# Reading the interface between a minibinder and a DUF2958 protein

The starting design is a 94-residue minibinder that lays its N-terminal loop and first helix against a DUF2958 domain-containing protein from Nitrososphaerota.

Target: MENIPKLYETEQTKAQDKIIYQKYEISAIGFYWLIAELDRKTNTAFGYANLHDDFNAEWGYISIEELLDNGAQLVQDWKPCKFNEAMNMIKENKA

Starting design: SPPREIPLDLQLLRSLRSFLAPIAKREVVDEEELVAAILLKSGGAVDIHVGHDEEGRVVVEITVYDKDGEELDTATVPVAEATATLRRFVAQLQ

Backbone model:
Amino acid sequence: MENIPKLYETEQTKAQDKIIYQKYEISAIGFYWLIAELDRKTNTAFGYANLHDDFNAEWGYISIEELLDNGAQLVQDWKPCKFNEAMNMIKENKA
Amino acid sequence: SPPREIPLDLQLLRSLRSFLAPIAKREVVDEEELVAAILLKSGGAVDIHVGHDEEGRVVVEITVYDKDGEELDTATVPVAEATATLRRFVAQLQ
């Protein structure tokens, strides 16, 4: 079982180098969230949110409960990787 | 200061505005009220109002108007249906 960093534990790591441990998505409409930190007690994550809109995509705190309540699903076979690697994979799938 | 939560409702509003941006002539936005009114280059208009249902889930009301200001269609839909609904409504304006 992987240990996802707790909130603030990767603060000193550049965004491109943060490890993404989970991806949530609403795949039919291209919404996704890339999770780098997770507080399992509050189900609050720190990650990258992109709602089919690269211009407004941003890092911040994400309520996993809010995602699930609104139809997002956890990607089942996600392999942890750096943020820049995750973004490259996502760009290649769009191409 | 600590980073802030990214609320899904605000992000949805921004995403839908961005979807319309290539065909928009002018827009008025109030992010505190989660509303946008967009005048399209074609002469029609779109009103977007993001809110919550009684269970607290994010929903969006989308209304489209023709060039004469007449309402052509309106719907309130969940997040997963928002982009498809907007696309379908805008297609009515050609």

Binder R4 and I6 form backbone hydrogen bonds with Y61 in a target strand. Along the binder's first helix, L8 meets target E66 and N70, L12 rests on target F31, and Q11 and S15 lie against target L51. Farther along the binder, V58 and V79 both reach target N70. All structures and effects here are a model's predictions, plausible but untested by experiment.

## I6T and Q11S

Together, I6T and Q11S make a far poorer predicted binder. I6 had packed against target E58 and G60, and Q11 against target L51, but the variant cannot be placed reliably. Shortening both side chains may remove too much contact, though their effects cannot be separated.

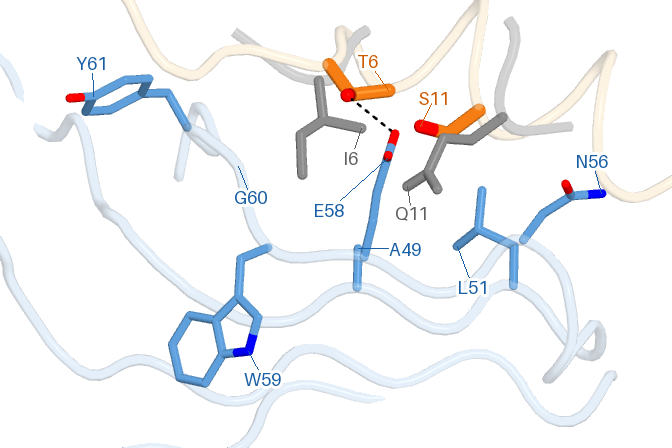
I6T and Q11S near target L51, E58, G60 and Y61, with old side chains gray, new ones orange and target residues blue. In every panel, a dashed line is a polar contact in that particular model; the text follows the consensus of the predictions, so the two can differ.

## R57Y

With R57Y, predicted affinity is lower. The strand residue R57 only grazes target D69 and N70, whereas tyrosine packs against D69. Giving up a positive charge near that aspartate may cost more than the ring contributes.

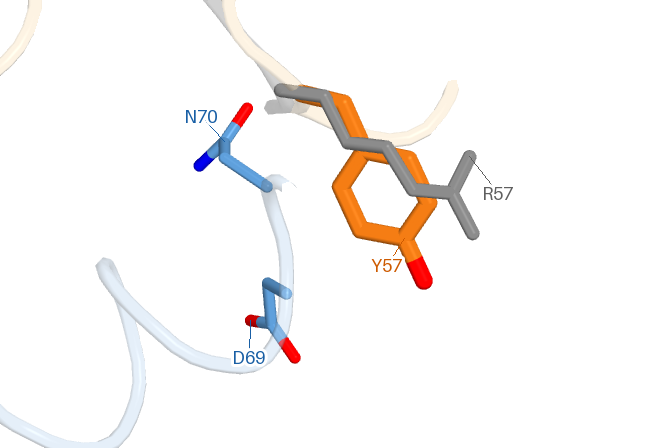
R57Y beside target D69 and N70.

## P7R and V28E

Combining P7R with V28E is expected to reduce affinity sharply. Loop residue P7 had only brushed target E66, and strand residue V28 had no lasting target contact. The variant finds no dependable binding mode, and the old contacts implicate neither mutation.

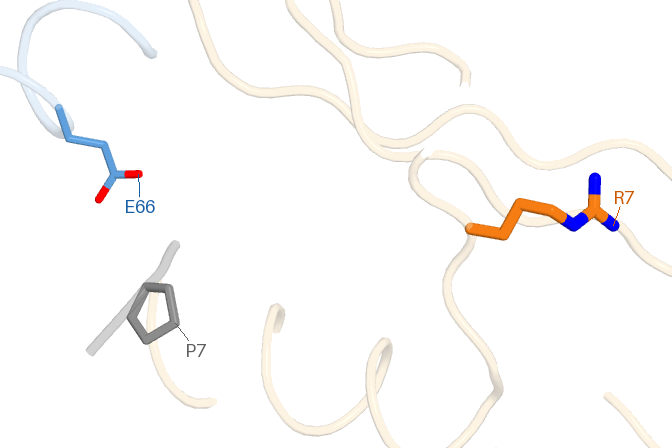
P7R near target E66, with the variant overlaid on the earlier design's pose.

## S15K

The modelled interaction gets much weaker with S15K. Serine sits against target L51 and hydrogen-bonds to its backbone. Lysine instead reaches target F31 and H52, bonding to the histidine. A long, charged side chain seems a poor replacement for that close polar fit.

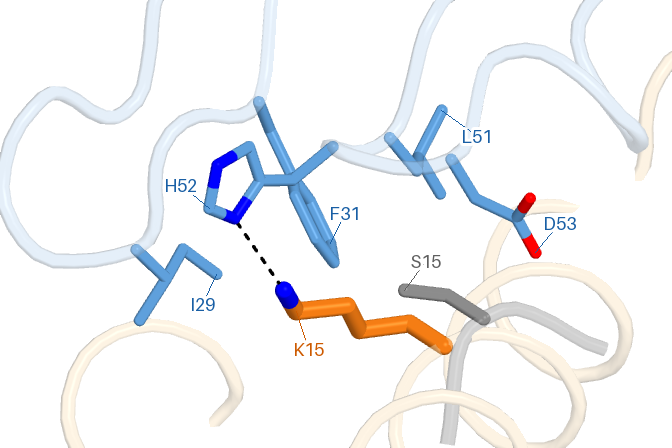
S15K among target F31, L51, H52 and D53.

## R14E

R14E leaves predicted affinity about the same, and the starting design remains the current lead. A salt bridge from the first helix to target E58 becomes a pairing of like charges. Meanwhile, binder P3, I6 and L8 gain packing on target F46, I62 and W33, respectively, which may compensate.

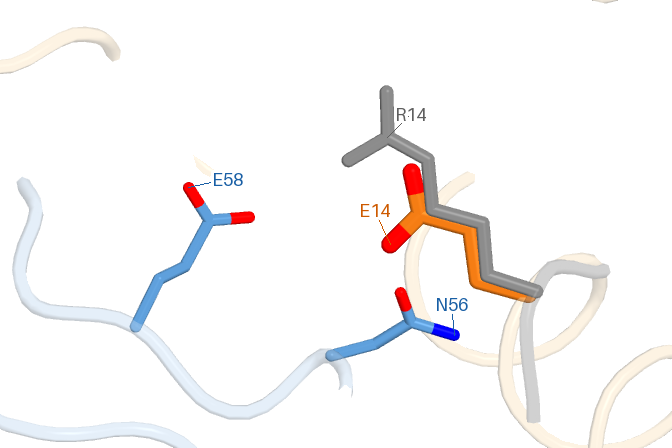
R14E near target N56 and E58.

## L13F

L13F gives a better predicted binder and becomes the current lead. Neither side chain at this helix position steadily touches the target, but binder I6 gains contact with target I62, and L8 with target W33. The ring may act indirectly, although R14E gained those same contacts without benefit.

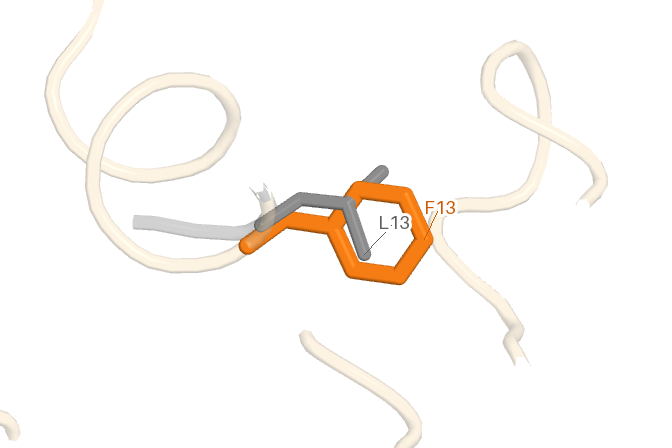
L13F, with no target residue close enough to draw.

## S18G

S18G is expected to reduce affinity. Serine hydrogen-bonds to D53 in a target loop, which glycine hardly reaches. The missing hydroxyl is a likely cause, and glycine's flexibility may also loosen the binder's first helix.

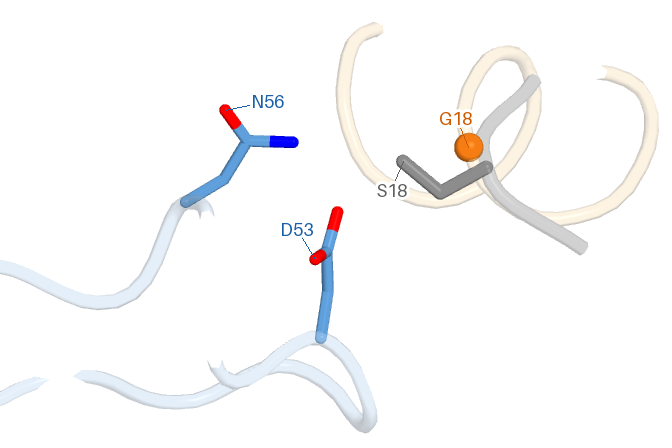
S18G beside target D53 and N56.

## S42N

The modelled interaction is essentially unchanged by S42N, which is not kept. This loop position has no persistent target contact with either residue. Elsewhere, binder Q11 gains a hydrogen bond to target W33, and R57 one to the target D69 backbone, without evident benefit.

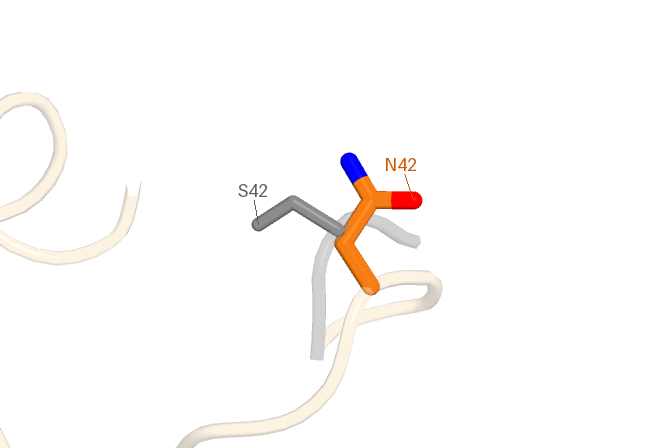
S42N, with no target residue near enough to show.

## L12Y

Predicted affinity is much lower with L12Y. Leucine packs on target F31, and tyrosine adds target L51. Binder Q11 also gains a bond to the target N56 backbone, but L8 loses target W33. The bulkier, more polar ring probably disturbs the seating of the helix.

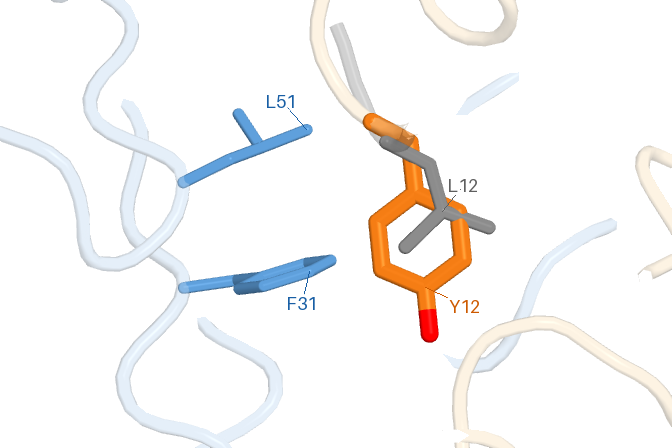
L12Y against target F31 and L51.

## E5R and D9E

E5R with D9E makes no appreciable difference to predicted affinity, so neither is kept. Binder position 5 goes from skimming target Y61 to a salt bridge with target E66, while position 9, previously out of contact, brings a negative charge near that same glutamate. Binder R4 loses a salt bridge to target E58, and Q11 gains a bond to target W33. These effects may cancel.

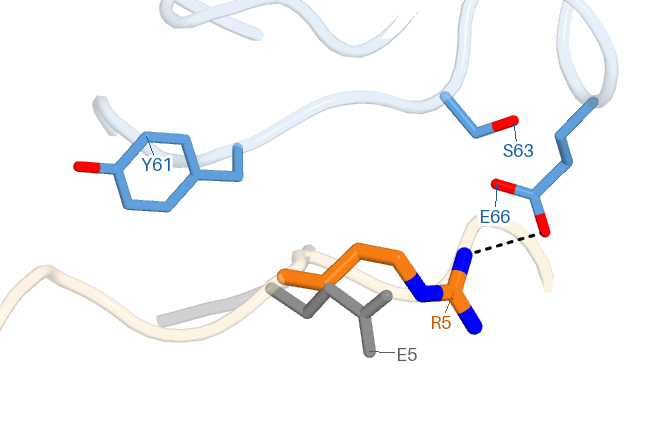
E5R near target Y61, S63 and E66.

## P7R

On its own, P7R makes the modelled interaction much stronger and joins L13F in the current lead. The contacts do not explain why. Proline grazed target E66, arginine has no steady partner, and the R4 bridge to target E58 and L8 contact with target W33 disappear. A freer loop or added positive charge near an acidic surface might help. V28E now looks the likelier cause of the earlier double mutant's loss, although that variant also lacked L13F.

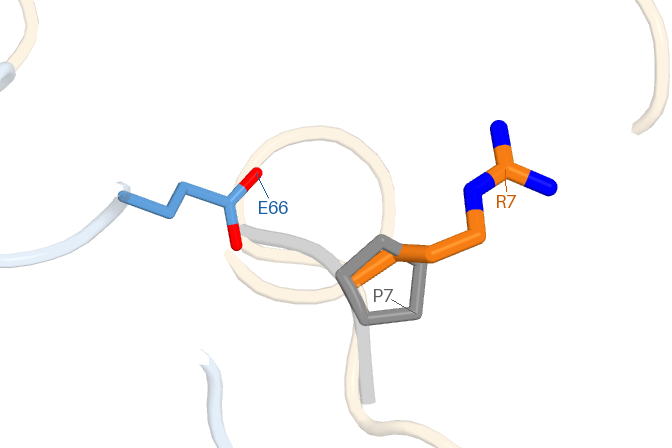
P7R near target E66.

## S42N with R7 present

In this background, S42N leaves predicted affinity level and is set aside again. The loop residue still has no regular target partner, and a new bond from binder Q11 to the target A49 backbone brings no clear gain.

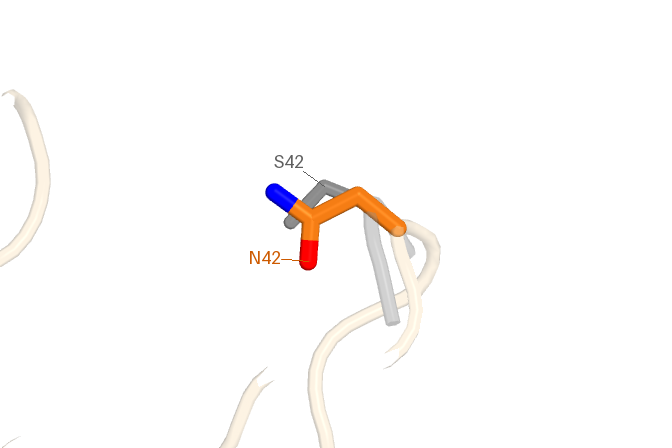
S42N, with no target residue within drawing range.

## R14E with R7 present

This time R14E yields a poorer predicted binder. R14 now packs against target N56, whereas glutamate makes only glancing contact with N56 and nearby D53. Since the same mutation was neutral earlier, arginine's value seems to depend on how the helix sits.

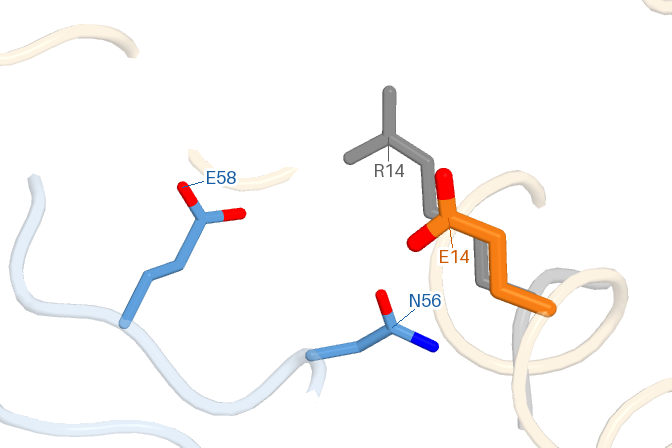
R14E beside target N56 and E58.

## F19L and T83Y

F19L together with T83Y is expected to enhance affinity, and both enter the current lead. Position 19 has no stable target contact before or after. In the binder's second helix, T83 packed on target I29, whereas tyrosine lies against target F31 and hydrogen-bonds to the target L51 backbone.

The surrounding interface shifts too. Binder I6 gains target W59, L8 gains target L51, and Q11 bonds to the target A49 backbone. Binder R14 stops packing on target N56, while S15 and S18 lose their bonds to target L51 and D53. Tyrosine offers the more direct explanation, but this variant cannot apportion the credit.

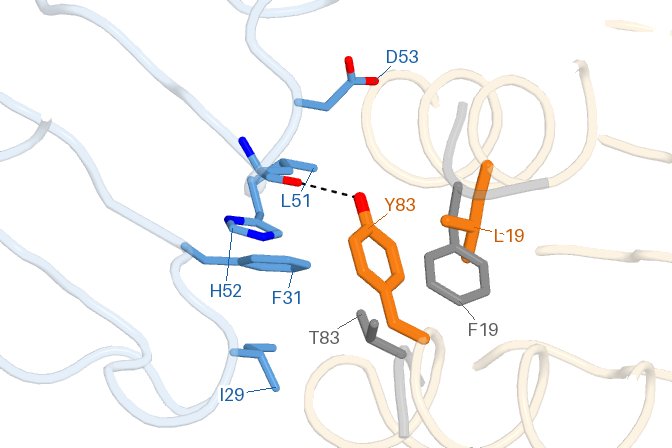
T83Y and F19L, shown with target I29, F31, L51, H52 and D53.

## I6T

With I6T alone, the modelled interaction gets weaker. Threonine keeps the backbone pairing with target Y61, adds another bond to that backbone and still touches target E58 and G60. It loses isoleucine's packing on target A49, W59 and I62, suggesting that nonpolar bulk matters more here than an extra hydrogen bond.

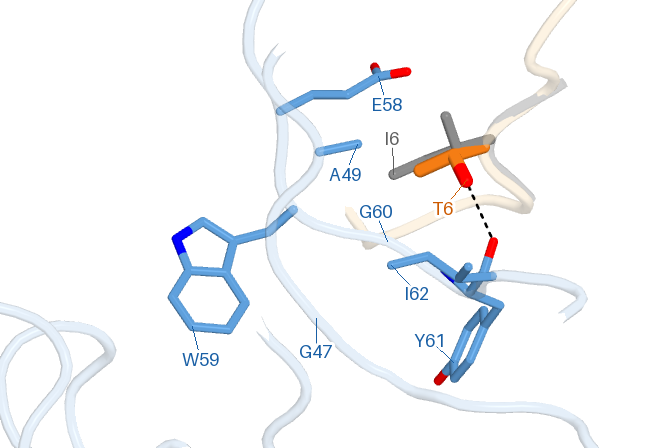
I6T among target A49, E58, W59, G60, Y61 and I62.

## L12R

L12R is a far poorer predicted binder. Leucine nestles against target F31 and L51, while the arginine variant has no reliable placement. Taken with L12Y, this suggests a hydrophobic site with little tolerance for larger, more polar side chains.

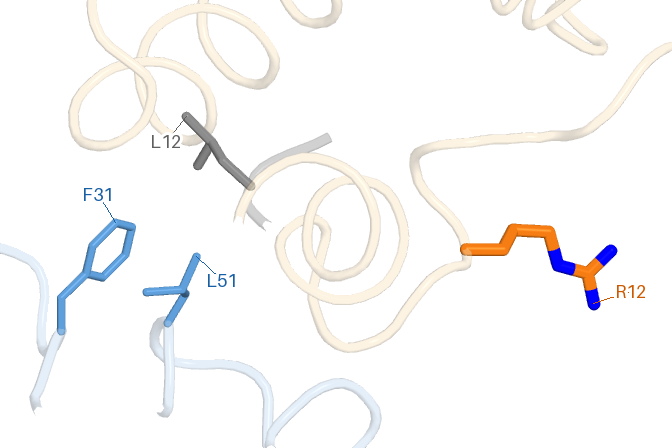
L12R near target F31 and L51, with the variant superimposed on the earlier design's pose.

## Y83F

Y83F is expected to reduce affinity greatly. Phenylalanine still packs on target F31 and also touches target H52, but it cannot hydrogen-bond to the target L51 backbone. Only the hydroxyl has been removed, which argues that this bond is important.

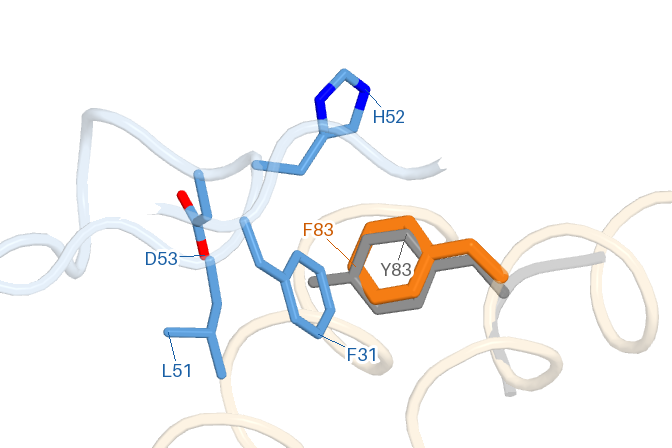
Y83F beside target F31, L51, H52 and D53.

## Y83W

Predicted affinity is lower with Y83W, though less drastically than with phenylalanine. Tryptophan packs on target I29, F31 and H52 but also lacks the bond to target L51. Binder L8 additionally loses its packing on target L51 and its backbone bond to target E66. The broader ring may partly compensate for the missing hydroxyl.

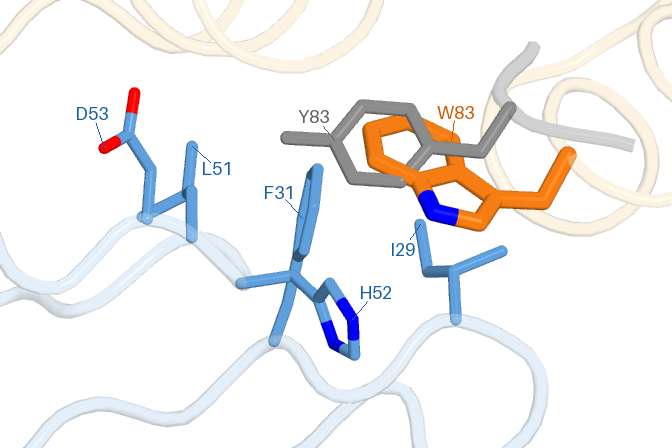
Y83W among target I29, F31, L51, H52 and D53.

## What this target wants from a binder

The best design carries P7R, L13F, F19L and T83Y. It is a far better predicted binder than the start, with a confidently modelled interface.

Final design: SPPREIRLDLQLFRSLRSLLAPIAKREVVDEEELVAAILLKSGGAVDIHVGHDEEGRVVVEITVYDKDGEELDTATVPVAEAYATLRRFVAQLQ

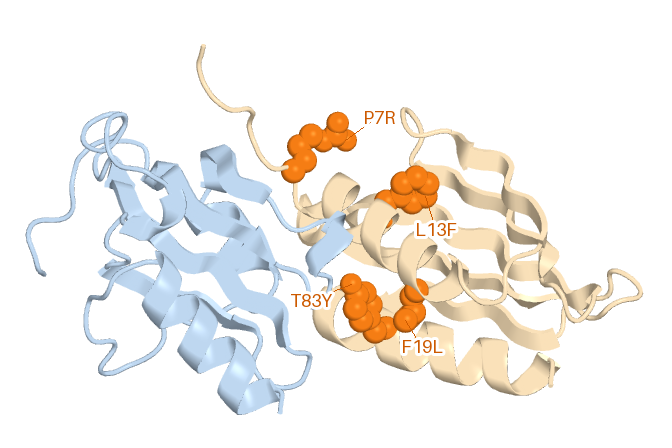
The final complex, with the target pale blue, the binder pale orange and side chains that differ from the start as orange spheres.

The predictions favor a binder loop whose backbone pairs with target Y61, with isoleucine at position 6 covering target A49, W59 and I62. Around target F31 and L51, they favor leucine at binder position 12 and tyrosine at 83, whose hydroxyl reaches the L51 backbone. Binder L8, Q11, V58 and V79 complete this surface, though none was varied alone.

Beside the target loop bearing D53 and N56, the predictions prefer small, hydrogen-bonding serines at binder positions 15 and 18, and in the later background arginine at 14. Arginine also suits binder position 57, near target D69. Binder R7 and F13 help without steady target contacts, for reasons that remain uncertain.

The changes they disfavor are a smaller polar residue at binder position 6, a bulky or charged one at 12, lysine at 15, glycine at 18, and an aromatic ring at 83 that lacks tyrosine's hydroxyl.